Recognizing a mixed strand surface on an oyster C1q domain

A protein surface built from strands poses a problem of mixed chemistry. A partner must cover its greasy side chains while offering hydrogen bonds to the polar groups among them, which lose their water when buried. The site here, on a C1q domain-containing protein from oysters (Ostreidae), set phenylalanines and leucines beside histidines and serines, and the binder was a 63-residue miniprotein of two helices. All structures and outcomes were computed predictions, not measurements.

Target sequence: MKFLVCLSLFSFAVSSPLEQVKGIDNYFPTSFVRAAGNHGHHHVTPTDKFVGFSAGLTKMLKTNDTDLVVYDRVFLNMGNGYDSSTGVFTCPNAGTYAFLVHGVSTATSQLNLDIYRNNNYTVSVFAHVNNGYASGHQSIILQLDQQDVVYVQGRGANSMYGANHEVYSTFSGFLVAPTALPASNPNQGVIG

Starting binder sequence: MTKSEKLVLELFELMAEKDAVSIEISKKEEMTKEDKKEMHKVFDKILEVMKKLYEAYEEEAKQ

Computed backbone of the complex, before any changes:
Amino acid sequence: MKFLVCLSLFSFAVSSPLEQVKGIDNYFPTSFVRAAGNHGHHHVTPTDKFVGFSAGLTKMLKTNDTDLVVYDRVFLNMGNGYDSSTGVFTCPNAGTYAFLVHGVSTATSQLNLDIYRNNNYTVSVFAHVNNGYASGHQSIILQLDQQDVVYVQGRGANSMYGANHEVYSTFSGFLVAPTALPASNPNQGVIG
Amino acid sequence: MTKSEKLVLELFELMAEKDAVSIEISKKEEMTKEDKKEMHKVFDKILEVMKKLYEAYEEEAKQ
Repeated sequence: MKFLVCLSLFSFAVSSPLEQVKGIDNYFPTSFVRAAGNHGHHHVTPTDKFVGFSAGLTKMLKTNDTDLVVYDRVFLNMGNGYDSSTGVFTCPNAGTYAFLVHGVSTATSQLNLDIYRNNNYTVSVFAHVNNGYASGHQSIILQLDQQDVVYVQGRGANSMYGANHEVYSTFSGFLVAPTALPASNPNQGVIG
Repeated sequence: MTKSEKLVLELFELMAEKDAVSIEISKKEEMTKEDKKEMHKVFDKILEVMKKLYEAYEEEAKQ
């Protein structure tokens, strides 16, 4: 009975997140940029936009030691929090976020990845098979402040499968409920 | 429930569905063509719902 992370998924409060949104690949040919402002400005404001990203591997990737997993294909980047040059999500709006990591190892390898929030370990993705490709997953709900980072770090040697039309290793995240607990108001937010 | 709240619930259901596909793959020595197809199908649904959620957030912000 220990799914602390998974069991907190049902509380929602919705208010407006923000960021400029881009979706550029074959799944989402149109990006939405919400211009906010009563003065005819067509730019995204922090408080009015959904935040969500999805990225995946299109190439074989090897990690060692504590290499970050850099997901090179960006399917969605609403709020522009995910940086495909570093593999790091930077939180544009404070709130409660869900993160999903799926991975597929190359044959006879194992999958051993860690999800980090800032410099702190949270949970791992682990999968091992005796023969074939190991497939593993993990989800976590995190309460983030603006500028908090979330990323996937390899633990030791990993060999992850990826190809242009065979994307199976993915990293996604989305805003579940905007609003972090404010320092001066302790009853803000999560349904008890 | 609001439209965005319903869509967030749908995302959680799809997260569980994607996890279930991964578990089924883990029971096998190799990923089949059907496993690969199912993984992509679930992932595409997640992306579609995230786009709808963006639209719902915009719509609800005007109210």

At the outset, helix 1 ran from target F174 past target H102 and H137, a loop turned near target N131, and helix 2 returned over target Y168 and F75 to target F50. Each round altered the current lead, the best design up to that point. Residues below belong to the binder unless marked as the target's.

Round 1. Y57L replaced a helix 2 tyrosine that lay against target F50. From what the model said, it likely diminished binding greatly. No reliable pose emerged, so contacts could not explain the loss, though the branched leucine may have fitted this spot poorly.

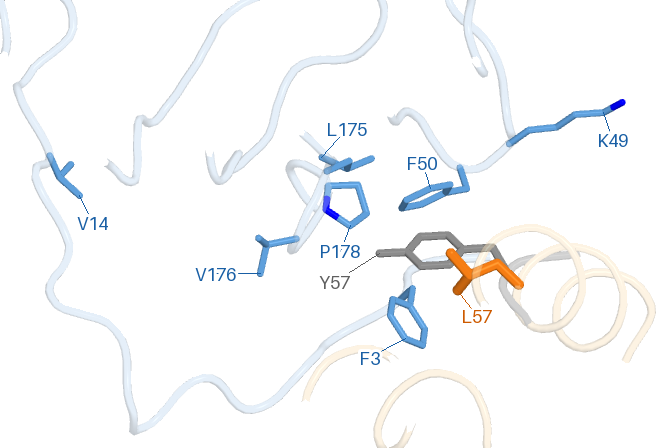
Y57L near target K49 and F50, with the old side chain in gray, the new one in orange and target residues in blue. The close-ups each come from a single predicted structure, whose polar contacts are dashed; a bond that most other predictions lack is treated as absent in the text.

Round 2. L11F+K18E+K51L changed a leucine on target F174, a lysine hydrogen-bonded to target H102 and T170, and a lysine on target M78. Through these substitutions, predicted affinity fell steeply. The binder could not be placed with confidence. Charge reversal at position 18 was one possible cause, inseparable from the other changes.

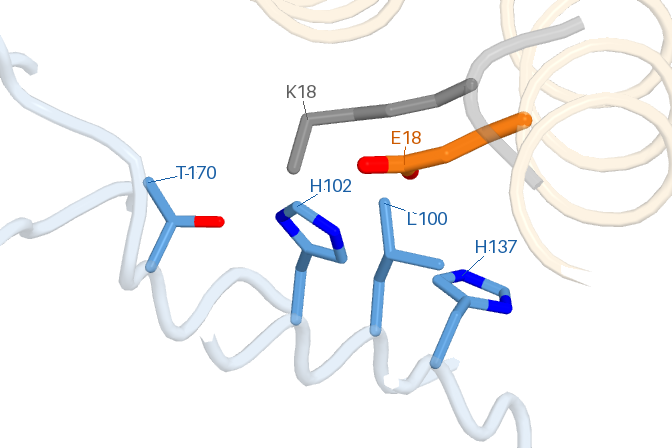
K18E among target L100, H102, H137 and T170.

Round 3. K36H+F43D+Y57D altered helix 2, where K36 formed a salt bridge with target E166, F43 covered target S54, F75 and T170, and Y57 met target F50. If these were made, the binder was expected to bind worse. The pose shifted, H36 touched only target Y168, and D43 found no lasting partner, although D57 hydrogen-bonded to the backbone of target F50. Trading a well-packed ring at position 43 for a charge probably contributed.

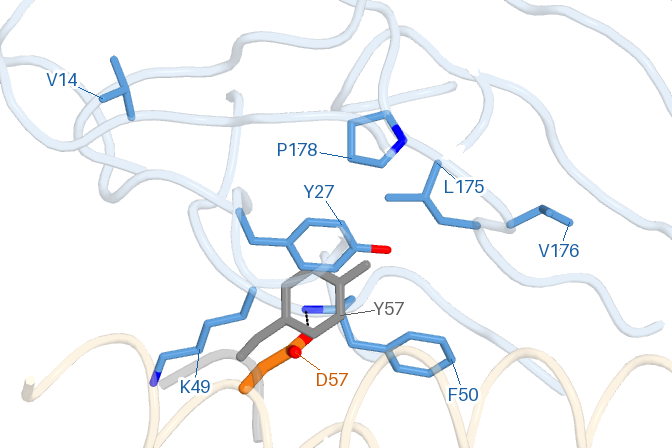
Y57D beside target K49 and F50.

Round 4. S26Q lengthened a helix 1 residue that hydrogen-bonded to the backbone of target S135. According to the model, it likely weakened binding. Glutamine kept that bond, but K18 lost its bond to target T170, M31 left target Y168, and H40 left target E166. Accommodating the longer side chain may have nudged the binder away elsewhere.

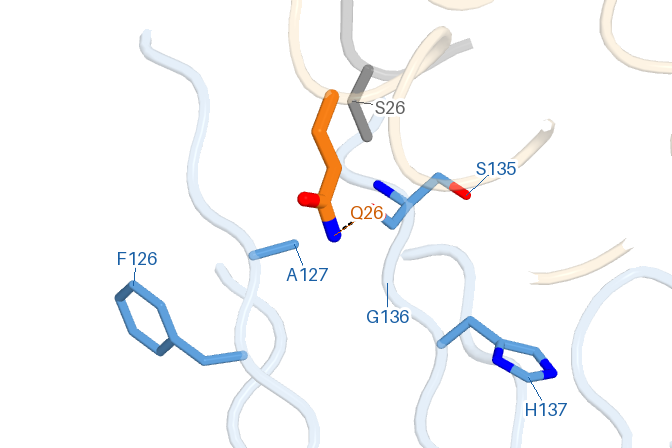
S26Q near target S135, G136 and H137.

Round 5. L9M+F43W changed a helix 1 leucine with no regular target contact and the phenylalanine over target S54, F75 and T170. With the binder so modified, its computed affinity dropped sharply. No dependable pose remained to show why. Tryptophan may have been too bulky for this site, but it was not tested alone.

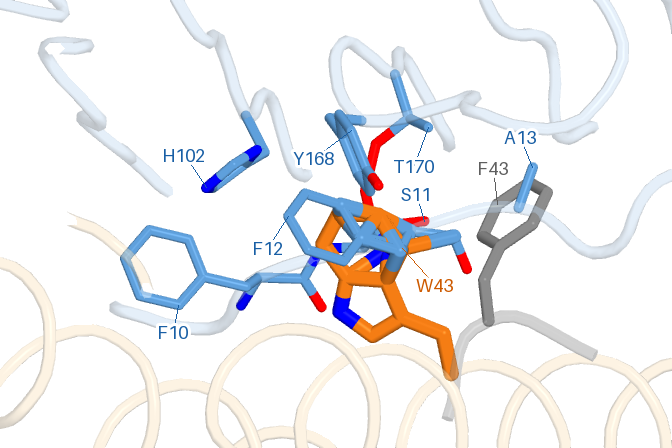
F43W with target H102, Y168 and T170.

Round 6. D19V+M50L+L53Y replaced an aspartate against target H137, a methionine among target F50, G52, F53 and L76, and a leucine on target F50. If all three were made, the prediction ran, the binder would bind far worse. Its placement became uncertain, leaving the cause open. Leucine perhaps could not follow the path of the flexible methionine. The starting design remained the current lead.

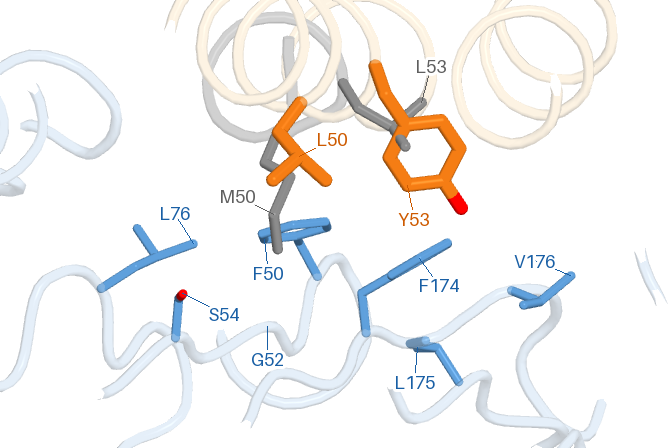
M50L+L53Y near target F50, G52, L76 and F174.

Round 7. A16V+L53T changed a helix 1 alanine without a steady target partner and the helix 2 leucine on target F50. By the model's account, the pair likely enhanced binding, and it entered the current lead. V16 still had no partner, and T53 still met target F50. D19 gained a hydrogen bond to target S139 and M50 reached target F174, while S22 lost its bonds to target S135 and H137. The benefit may have come from a resettling of the helices, attributable to neither substitution alone.

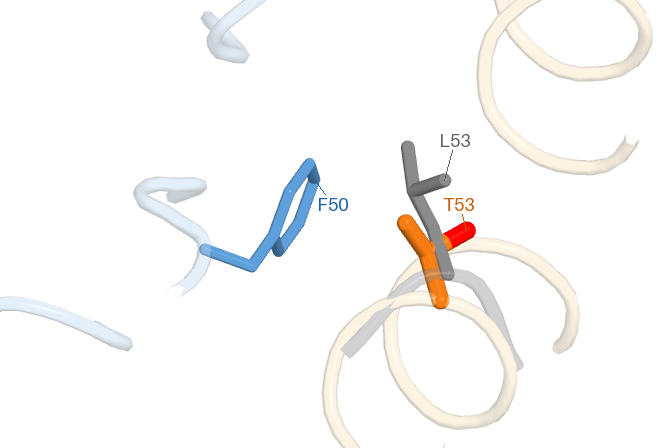
L53T beside target F50.

Round 8. M39W enlarged a helix 2 residue that rested on target H102 and Y168. Through this single substitution, predicted affinity rose, and the variant became the current lead. Tryptophan kept those neighbors, reached target T170 and hydrogen-bonded to target H102, while H40 gained a bond to target Y168. The indole, a broad ring bearing an NH donor, probably suited a patch that was both aromatic and polar.

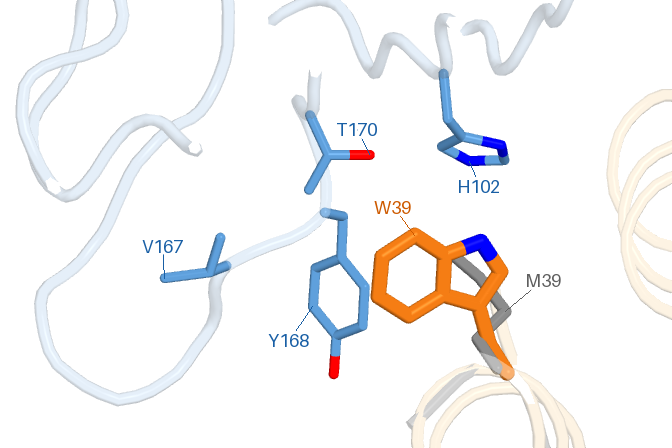
M39W with target H102, V167, Y168 and T170, the old binder superimposed on the new pose.

Round 9. E29G removed the side chain of a loop residue that leaned on target N131 and shared a backbone hydrogen bond with target Y133. If glycine stood here, the binder was predicted to bind less well. G29 only grazed the target's loop. Its extra flexibility and lack of a side chain probably loosened the backbone pairing.

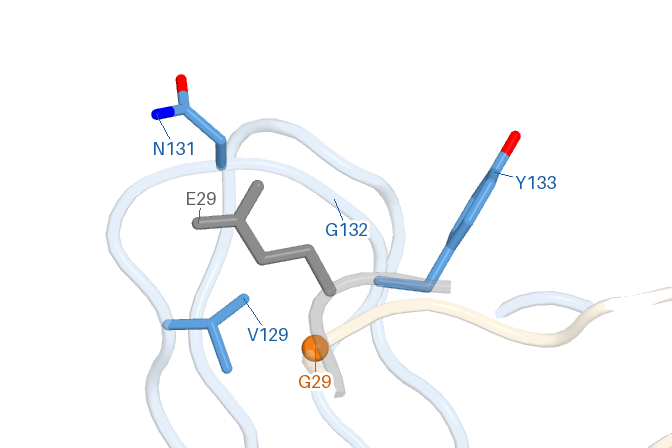
E29G next to target V129, N131, G132 and Y133.

Round 10. E5K+W39R+L47T changed a glutamate with no persistent target contact, the tryptophan on target H102, Y168 and T170, and a leucine on target F75 and L76. The model indicated that binding likely suffered severely. K5 stayed unengaged, R39 turned to hydrogen-bond with target S135, and T47 bonded to target S54 but left target F75. The E29 contacts and the K36 salt bridge also disappeared. New polar bonds apparently could not repay the lost packing.

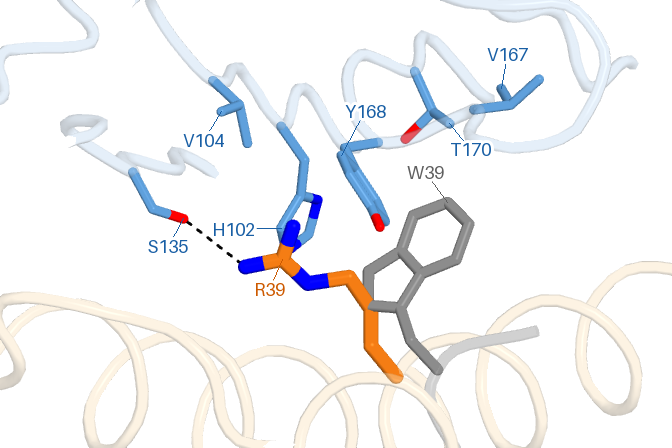
W39R among target H102, S135, Y168 and T170.

Round 11. D19K+K51Q+Y57M replaced the aspartate engaging target H137 and S139, a lysine now on target L76, and the tyrosine on target K49 and F50. With these modifications, computed affinity fell. Q51 touched target M78 and M57 kept the tyrosine's neighbors, while K19 stayed against target H137 without bonding to target S139. That missing bond was a plausible contributor.

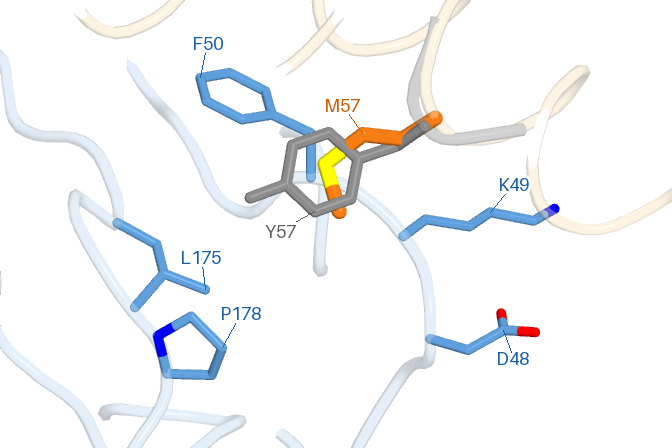
Y57M near target D48, K49 and F50.

Round 12. F12L+K18W+S22N altered helix 1, where F12 lay on target I141 and V176, K18 only brushed target L100, H102 and T170, and S22 bonded to target H102 and touched target H137. If the three were made together, the binder was expected to bind better, and they joined the current lead. L12 met target F174 and V176, W18 covered target L100 and H137, and N22 hydrogen-bonded to both histidines. D19 also gained a bond to target H137. Closer packing and a fuller polar network may both have helped.

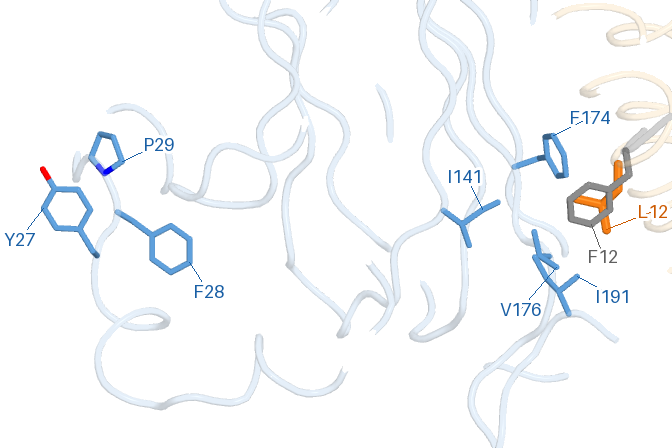
F12L with target I141, F174 and V176.

Round 13. Y54A removed a helix 2 ring that lay across target F50 and M78. From what the model said, it likely had little effect on binding, and it was not kept. Alanine touched the same residues, though E58 lost its salt bridge to target K49. Neither the ring nor that bridge seemed to contribute much.

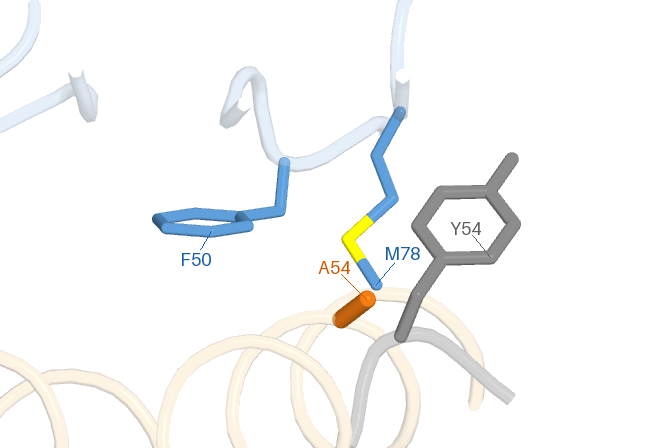
Y54A beside target F50 and M78.

Round 14. W18T+I23V+Y54D changed the tryptophan on target L100 and H137, an isoleucine now without a steady partner, and the tyrosine on target F50 and M78. Through these changes, predicted affinity held roughly steady, and the current lead stood. T18 hydrogen-bonded to target H137, V23 stayed free, D54 kept the tyrosine's neighbors, and N22 gained a bond to target S135. Either the large rings were dispensable or new contacts offset their loss.

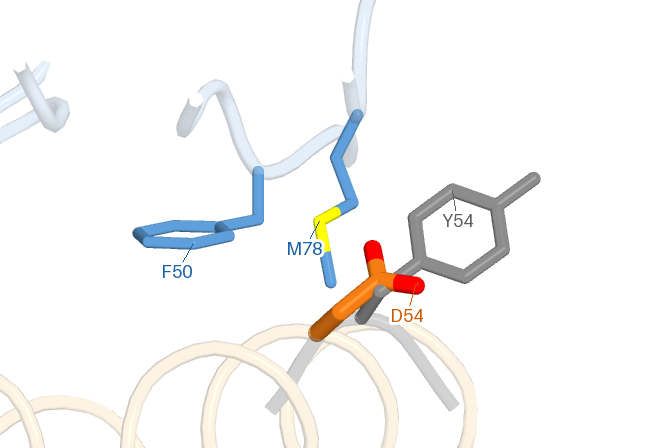
Y54D beside target F50 and M78.

Round 15. E29T+K36W+Y57A replaced the loop glutamate at target N131 and Y133, the lysine paired with target E166, and the tyrosine on target K49 and F50. If these were made, the binder was predicted to bind about equally well, and none was carried forward. T29 and A57 scarcely reached the target, but W36 spread over target H102, V104 and Y168, and V8 and L11 met target F50. The added packing may have balanced the losses.

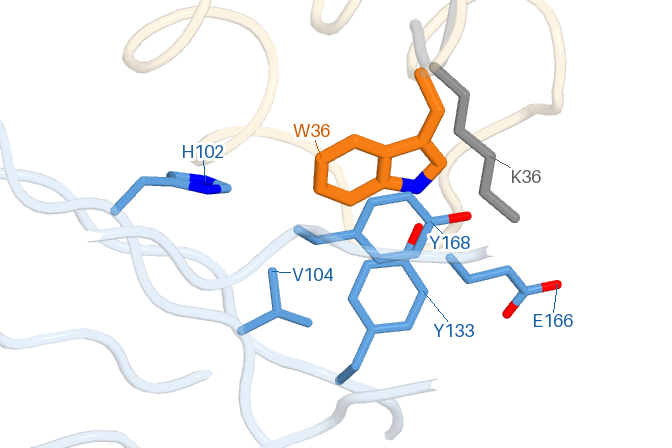
K36W among target H102, V104, E166 and Y168.

Round 16. I23Q+Y54I changed the unengaged helix 1 isoleucine and the tyrosine on target F50 and M78. The model suggested that binding likely stayed much the same, and the current lead was retained. Q23 reached target H137 and I54 added target L76, but D19 lost its bond to that histidine and L47 left that leucine. The new contacts seemed merely to displace existing ones.

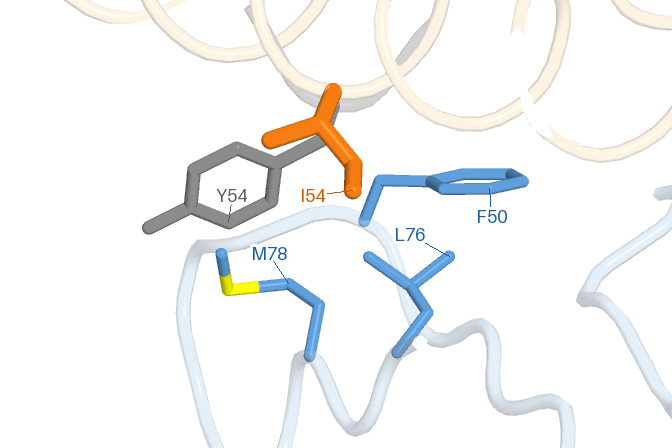
Y54I with target F50, L76 and M78.

Round 17. L12F+D19A restored phenylalanine where leucine met target F174 and V176, and removed the carboxylate bonded to target H137 and S139. With the binder modified in this way, its predicted affinity declined. F12 returned to target I141 and V176, while A19 hardly touched target H137. The lost hydrogen bonds were a likely cause, although the reversion could also have mattered.

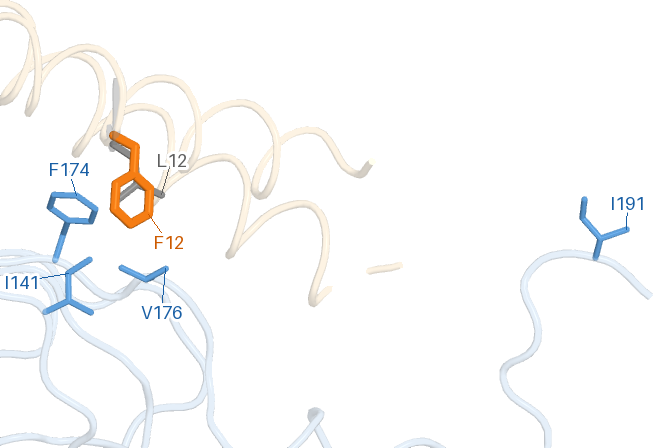
L12F near target I141, F174 and V176.

The best design overall was that of round 12. It carried F12L+A16V+K18W+S22N+M39W+L53T, had a confidently modelled interface, and was predicted to bind far better than the starting binder.

Final binder sequence: MTKSEKLVLELLELMVEWDAVNIEISKKEEMTKEDKKEWHKVFDKILEVMKKTYEAYEEEAKQ

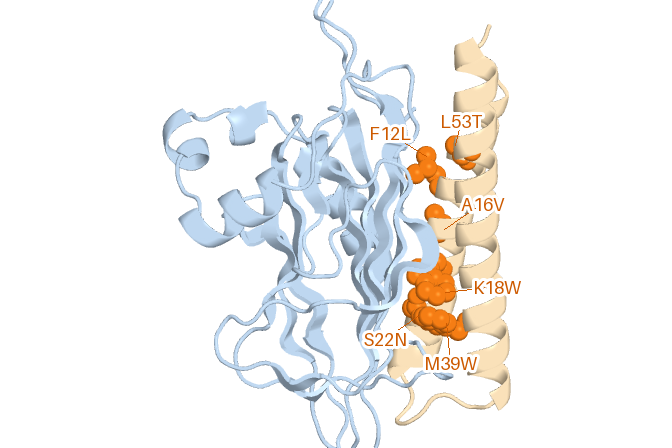
The whole final complex, with the target in pale blue, the binder in pale orange and side chains that differ from the start as orange spheres.

The predictions favored a binder that answered each patch of the target in kind. The clearest evidence was for tryptophan at position 39, over target H102, Y168 and T170, the only gain traced to a single substitution. Hydrophobic F43, L47 and M50 continued the cover across target F75, L76 and F174, while L11, L12 and M15 spanned target F174, V176 and L100. Target H102, H137 and S139 were best met by short hydrogen-bonding side chains, D19 and N22, and E29 held the loop against target N131 and Y133.

The predictions disfavored glutamine at 26, glycine at 29 and leucine at 57, each tested alone, although alanine at 57 was tolerated alongside other changes. Every variant that replaced D19, W39, F43, L47 or M50 also fared worse, always with accompanying substitutions that could share the blame. Position 54, by contrast, accepted small, acidic and branched residues. What the predictions favored most was continuous aromatic and aliphatic packing along the target's strands, with hydrogen-bond partners set opposite its histidines.